Changing a nanobody against the NinG recombination protein

The target was the NinG recombination protein, or possibly one domain of it, with this sequence: MISGTRLIQLNALIQAGKSHDFYSWPEWDKLRREVLKLDNYECQRCKGMCRYRRAAIVHHVKHLRDRPDLALSVYDGDDRQLVSVCKRCHEELHPESQRQFKKNRAPLTLERWD

The starting binder was a 124-residue nanobody: QLQLVESGGGLVQAGGSLRLSCTASGRDFRMGWFRQGPGKEREFVASISSDGGDTYYADSVKGRFTISRDNAKNTLYLQMNSLKSEDTAVYYCAKAYAIHFGPETTVIAPDGVWGKGTRVTVSS

Predicted starting complex, target first:
């Protein structure tokens, strides 16, 4: 769960167009590793389609801009907010993010487990 | 720790009906039914939100199975109608979560929170 201090910092990053800096936070790296372990390093979208693929990325179901309060939350009530996906599924869920992600921030932290 | 006890399984002829129950030690979470047939991986059957208002079904059971819950009794139900031989499985209830991939919804149960299961055998 995101702290009040960190939420203020995240909102400032979003307002400045620098939301990608969130992915360098130590809290994010720790939580990302926990979510991958929770998901047994399997892409949850592929698993729902009865296919196996190794997870590479932890995906925010609701975007940081829309729900900054959920940035460090695995759950949103009855729903998963953070979920492990493979690179292919991530690209399908965010078709434009590959260029934006590359342009705005190196994906090293998000993809180093790949 | 969440405790789950399934019941209501048995032997039934194809075309028949059966009602499964699951008593939980807690509440205020999504619950789901999963099943594991002979030689198959465990698969999703149905889920229902904590307030009962949001349900999802696997395509293979849609229109034949109905999930419901009674929150006063901490009990989850699965009404199974028009049973087929491919419905033969051990049925498990579990705490579940929905994942929304745009218009797609997937339901999962985190590892380590399963009931012991109840066996359903559908004979021809």
């Amino acid at each position: 769960m995101i702290s009040g201090t960190r939420l203020i910092q995240l909102n400032a990053l979003i307002q400045a167009g620098k939301s990608h800096d969130f992915y360098s936070w130590p809290e994010w790296d720790k939580l990302r590793r926990e979510v991958l372990k929770l998901d047994n390093y399997e892409c949850q979208r592929c698993k729902g389609m009865c296919r196996y693929r190794r997870a590479a990325i932890v995906h925010h179901v609701k975007h940081l801009r829309d729900r900054p309060d959920l940035a460090l939350s695995v759950y949103d009530g009855d729903d998963r907010q953070l979920v492990s996906v493979c690179k292919r599924c991530h690209e399908e869920l965010h078709p434009e993010s590959q260029r934006q992600f590359k342009k705005n921030r190196a994906p090293l932290t998000l993809e180093r487990w790949d | 720790q969440l405790q789950l006890v399934e019941s209501g399984g048995g032997l039934v002829q194809a075309g028949g009906s059966l009602r499964l129950s699951c008593t939980a030690s807690g509440r205020d979470f999504r619950m789901g039914w999963f099943r594991q047939g002979p030689g198959k991986e465990r698969e999703f059957v149905a889920s229902i939100s904590s307030d009962g208002g949001d349900t999802y079904y696997a395509d293979s059971v849609k229109g034949r199975f109905t999930i419901s819950r009674d929150n006063a009794k901490n009990t989850l139900y699965l009404q199974m109608n028009s049973l087929k031989s491919e419905d033969t499985a051990v049925y498990y209830c579990a705490k579940a979560y929905a994942i929304h991939f745009g218009p797609e919804t997937t339901v999962i149960a985190p590892d380590g929170v399963w009931g012991k299961g109840t066996r359903v055998t559908v004979s021809s």

The site combined a polar loop region, including target Y75, D78, D79 and R80, with a helix bearing Q44 and R45 and a hydrophobic patch around V83 and L93. Numbering is sequential along each chain and follows no antibody scheme. All structures and binding outcomes were computed, and none was measured. Each candidate was made from the best design so far, called the parent.

1. Consider Y to W at position 97, A to G at 98 and E to D at 104, which together greatly worsened predicted binding. In the parent, Y97 lay against target Y75 and R80, A98 made backbone hydrogen bonds with target D78 and R80, and E104 formed a salt bridge with target R45. The candidate could not be placed reliably. Added bulk, a more flexible backbone or a shorter acid could each have been responsible.

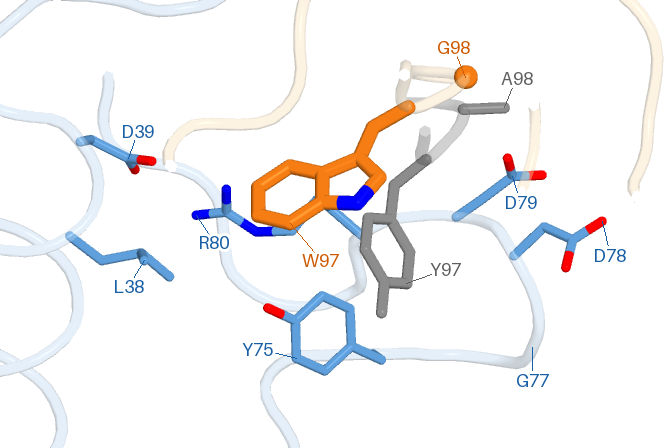
Y to W at 97 and A to G at 98, with old side chains gray, new ones orange, and target residues, including Y75, D78 and R80, blue. Throughout, dashed lines are the polar contacts of just the one model drawn; only those that persist from model to model count as bonds in the text.

2. The candidate with S to D at position 49, I to Y at 99 and F to Y at 101 was classed as strongly reducing predicted affinity. Binder I99 and F101 had shared target V83, with F101 also reaching V85 and L93, while binder S49 grazed target D78. No dependable pose emerged. Hydroxyl groups may have suited the hydrophobic patch poorly, and the new acid may have repelled D78.

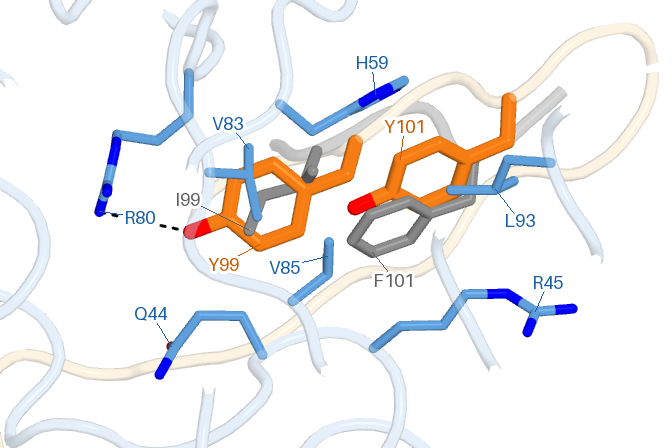
F to Y at 101 and I to Y at 99, with target R80, V83, V85 and L93.

3. If I was changed to L at position 108, binding was predicted to be better. Isoleucine had only brushed target Q44 and R80, whereas leucine settled against target Q44 and K47. Leucine branches farther from the backbone, which probably fitted it to the carbon stems of these polar side chains. Binder R30 also gained a salt bridge with target D79. This candidate became the parent.

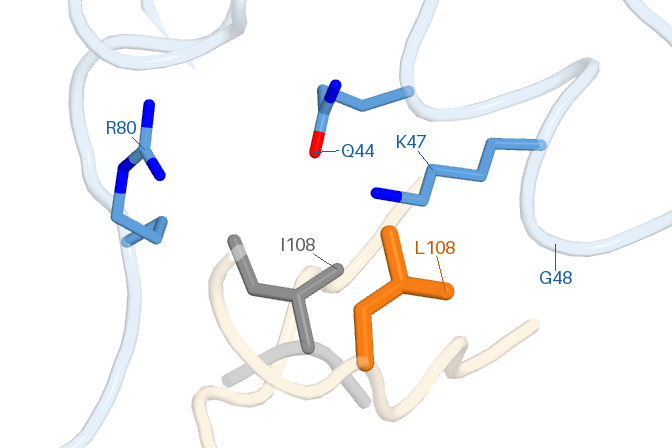
I to L at 108, with target Q44, K47 and R80.

4. Changing D to N at position 28, A to V at 98 and E to D at 104 gave a much looser predicted binder than the parent. Position 28 had no stable contact either way, and V98 kept the backbone bond to target R80. Binder D104 lost the bridge to target R45, and the pose shifted, bringing binder V107 against target W113. Aspartate, one carbon shorter than glutamate, may have lacked the necessary reach.

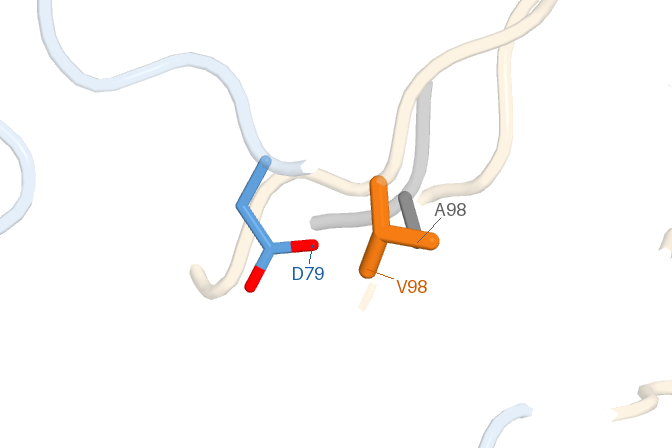
A to V at 98 near target D79, with the old binder laid onto the new pose.

5. Carrying F to I at position 29, S to N at 49 and D to G at 111, the binder formed a weaker modelled interaction than the parent. Glycine removed a salt bridge to target K47, along with a like-charge approach to target E42. Positions 29 and 49 lost their faint contact with target D78. In the shifted pose, binder S50 and R30 also lost bonds to target D78 and D79, respectively, so the damage appeared widespread.

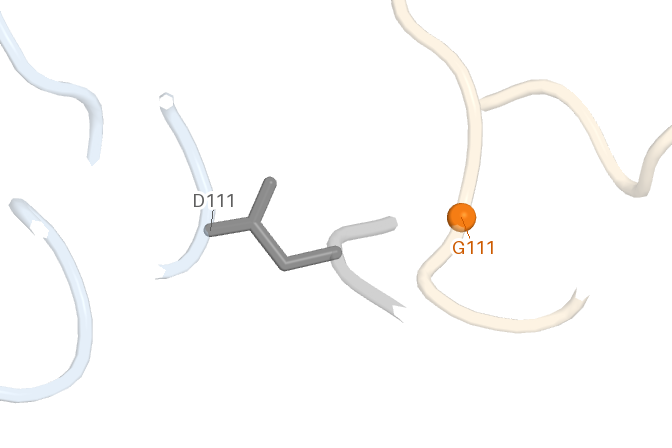
D to G at 111, with the old binder laid onto the new pose and no target residue close enough to draw.

6. Consider S to R at position 50, E to D at 104 and L to I at 108, which worsened predicted binding. Binder R50 gained a salt bridge with target D78, but the bridges from binder 104 to target R45 and from binder R30 to target D79 disappeared. I108 left target Q44 and K47 for R80. The new charge pair apparently could not offset these losses.

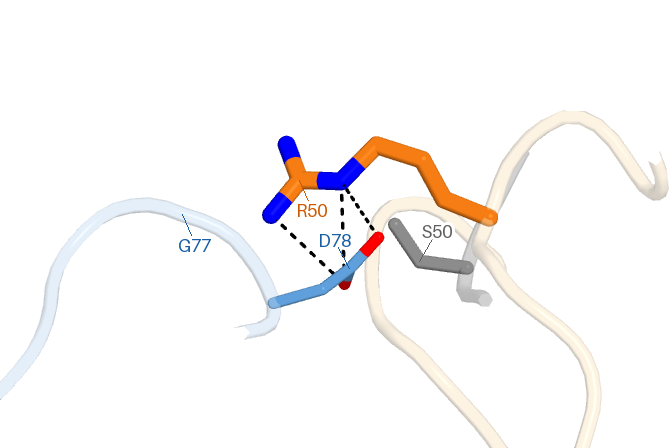
S to R at 50, with target G77 and D78.

7. The combination of S to R at position 50, F to L at 101 and T to P at 106 was classed as sharply lowering predicted affinity. In the parent, S50 hydrogen-bonded to target D78, F101 covered target R45, V83, V85 and L93, and T106 skimmed the target helix. The new pose was too uncertain to interpret, although losing the broad aromatic ring or constraining the loop with proline could have hurt.

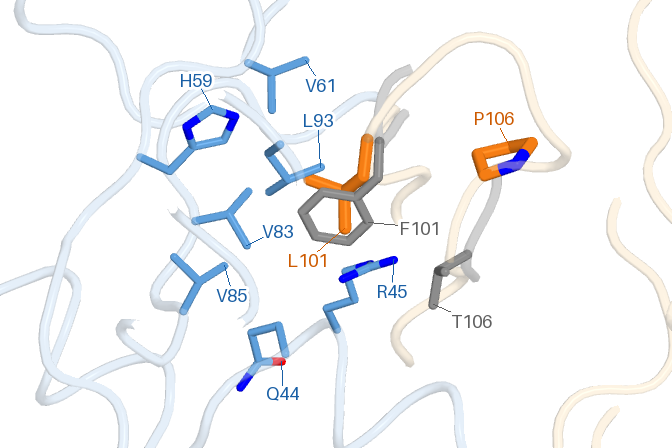
F to L at 101 and T to P at 106, with target Q44, R45, V83 and L93.

8. If S was changed to R at position 50, I to V at 99 and E to D at 104, binding was expected to be far poorer. Binder R50 again paired with target D78, and V99 still touched target R80 and V83, but D104 lost target R45. The missing bridge was a plausible cause, and the smaller valine may also have filled its space less well.

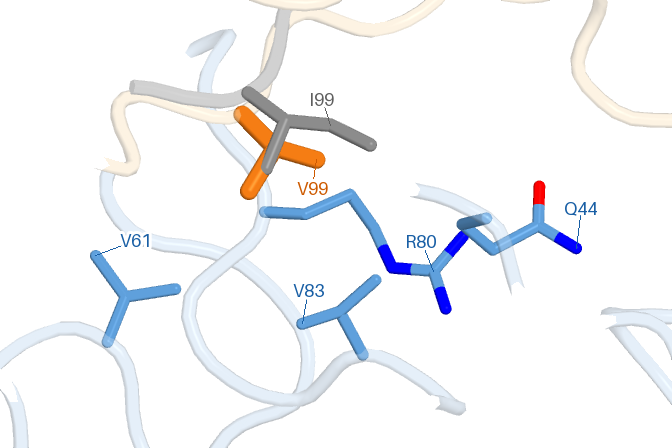
I to V at 99, with target Q44, V61, R80 and V83.

9. Changing S to Y at position 50, H to Y at 100 and L to K at 108 produced a far looser binder in the prediction. The old residues had engaged target D78, D79 and the Q44/K47 pair, respectively. The nanobody now sat differently, with Y50 on target P26, Y100 on target A56, I57 and K87, and K108 without a steady partner. These new contacts seemed a poor substitute for the original ones.

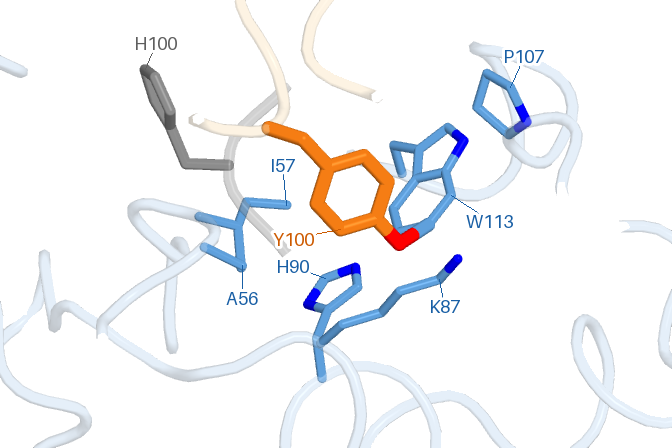
H to Y at 100 near target A56, I57 and K87, with the old binder laid onto the new pose.

10. Carrying T to R at position 106, L to I at 108 and P to T at 110, the binder had a weaker predicted interaction than the parent. R106 reached target M49, I108 retained target Q44 and K47, and position 110 still had no regular contact. The contacts did not explain the decline, though the candidate undid the change that had helped in candidate 3.

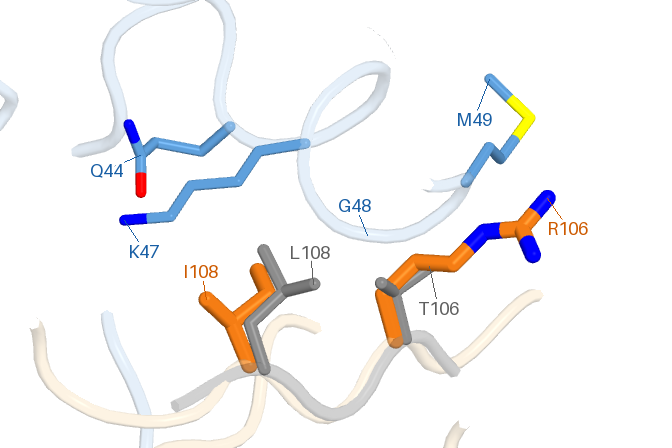
L to I at 108 and T to R at 106 near target Q44, K47 and M49, with the old binder laid onto the new pose.

11. Consider S to N at position 49, A to V at 98 and T to Y at 106, which improved predicted binding. N49 turned a glancing contact into a hydrogen bond with target D78. V98 kept its backbone bond to target R80 and added packing against D79. Y106 lay across target G48 and M49, where glycine's lack of a side chain plausibly left room for a ring. Binder Y97 and A109 gained hydrogen bonds to target K47 and binder F101 reached target C89, although binder R30 and S50 gave up some contacts with the acidic loop. No single change could be credited, and all three entered the new parent.

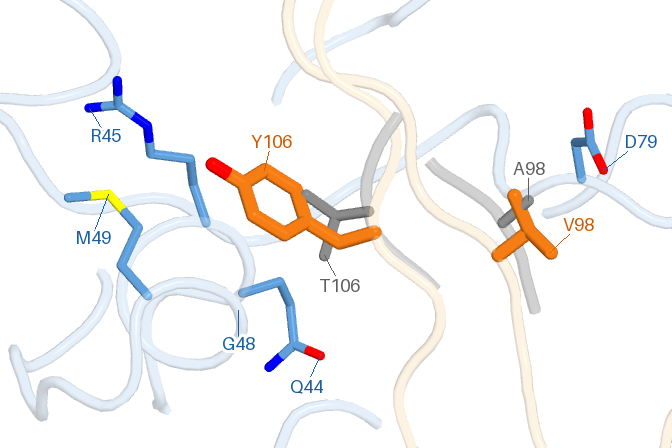
A to V at 98 and T to Y at 106, with target G48, M49 and D79.

12. The single change of A to P at position 109 was classed as reducing predicted affinity. The backbone hydrogen bond to target K47 survived. At target D78, binder N49 traded its hydrogen bond for packing, while binder S50 regained a backbone bond. Proline may have restricted the loop unfavorably, but the local contacts showed no clear cause.

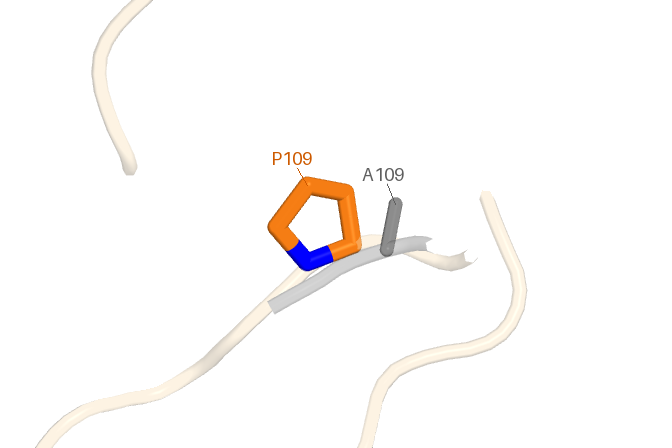
A to P at 109, with no target residue close enough to draw.

13. If D was changed to T at position 28, D to S at 54 and A to P at 109, binding was predicted to be poorer. Positions 28 and 54 had no lasting target contact before or after. P109 kept its backbone bond to target K47, but binder Y97 lost its bond to that lysine, as did binder N49 to target D78. Given candidate 12, proline was the likeliest cause.

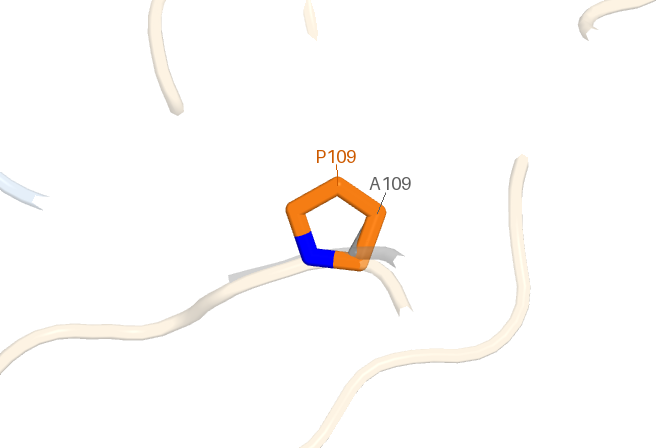
A to P at 109, with no target residue within drawing distance.

14. Changing A to N at position 96, E to D at 104 and Y to P at 106 yielded a much looser modelled binder. Position 96 remained unengaged, while D104 lost target R45 and P106 lost target G48 and M49. The pose shifted, and binder N49, Y97 and I99 also lost contacts. Renewed bonds from binder R30 and S50 to the acidic loop apparently could not replace the hold on the helix.

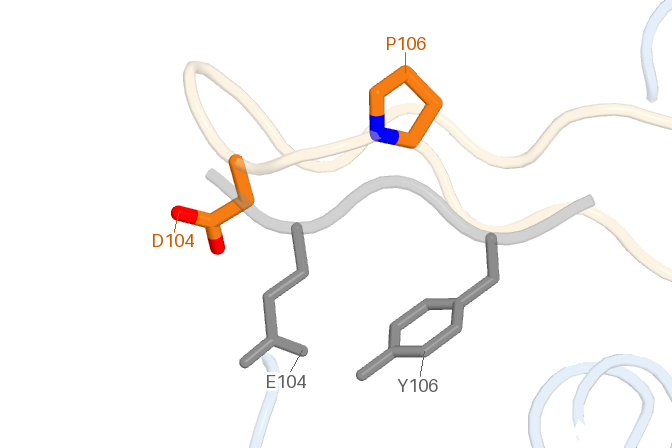
Y to P at 106 and E to D at 104, with the old binder laid onto the new pose and no target residue near enough to draw.

15. Carrying L to V at position 108, P to T at 110 and G to D at 112, the binder formed a far weaker predicted interaction. The shorter V108 kept target K47 but lost Q44, and T110 lost a light touch on K47. D112 formed a salt bridge with that lysine but sat near target E42, a possible repulsion. Binder Y97 and A109 both lost their hydrogen bonds to target K47, suggesting that an existing network had been disturbed.

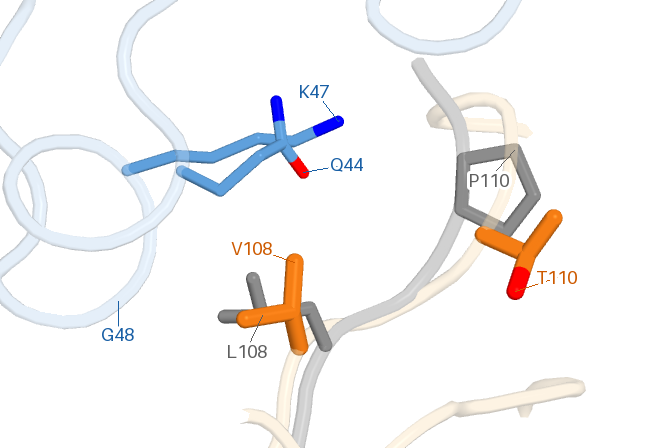
L to V at 108 and P to T at 110, with target Q44, K47 and G48.

16. Consider F to E at position 29, G to R at 53 and D to S at 54, which improved predicted binding. Positions 29 and 53 had no persistent contact either way, S54 only grazed target D78, and binder N49 lost its hydrogen bond there. The contacts did not explain the gain. Removing an acid near D78 may have eased repulsion, although the same change had not rescued candidate 13. All three changes were kept.

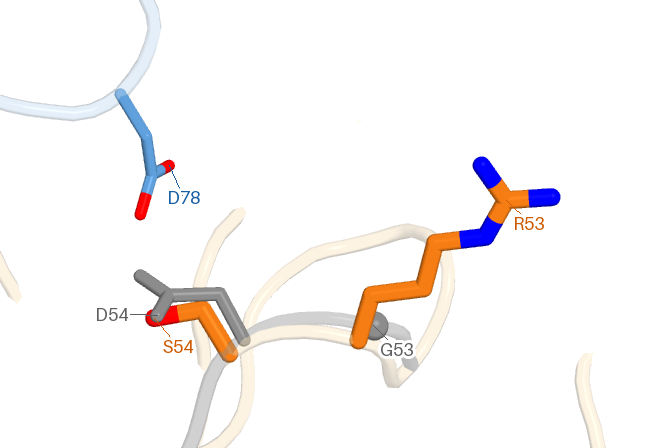
D to S at 54 and G to R at 53, with target D78.

Candidate 16 was the best design overall, with a confidently modelled interface and far better predicted binding than the start. It carried E29, N49, R53, S54, V98, Y106 and L108: QLQLVESGGGLVQAGGSLRLSCTASGRDERMGWFRQGPGKEREFVASINSDGRSTYYADSVKGRFTISRDNAKNTLYLQMNSLKSEDTAVYYCAKAYVIHFGPETYVLAPDGVWGKGTRVTVSS

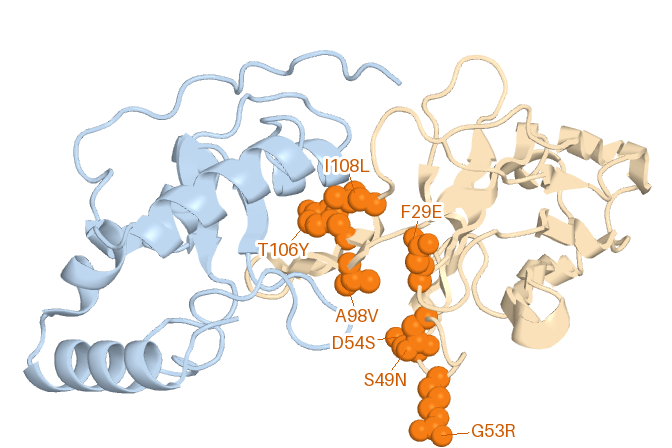
The final complex, with the target pale blue, the binder pale orange and side chains that differ from the start as orange spheres.

The predictions favored an interface carried mainly by binder positions 97 to 111. Against the target loop, they favored a backbone hydrogen bond from binder 98 to target R80, a hydrogen-bonding H100 beside target D79, and a positive R30 near the target's acids. The hydrophobic patch suited nonpolar side chains, with binder I99 on target V83 and binder F101 on target C89 and L93.

Along the target helix, the predictions favored a long acid at binder 104 for target R45, tyrosine at 106 over target G48 and M49, and leucine at 108 against target Q44 and K47. That leucine was the only improvement isolated by a single change. Binder Y97, D111 and the A109 backbone supplied polar partners for target K47.

The predictions disfavored proline at binder 109. Every candidate that shortened E104, or replaced S50, I99, F101 or L108, also fell behind its parent, though those changes always came with others. A new salt bridge was not enough to improve predicted binding when established contacts were lost alongside it.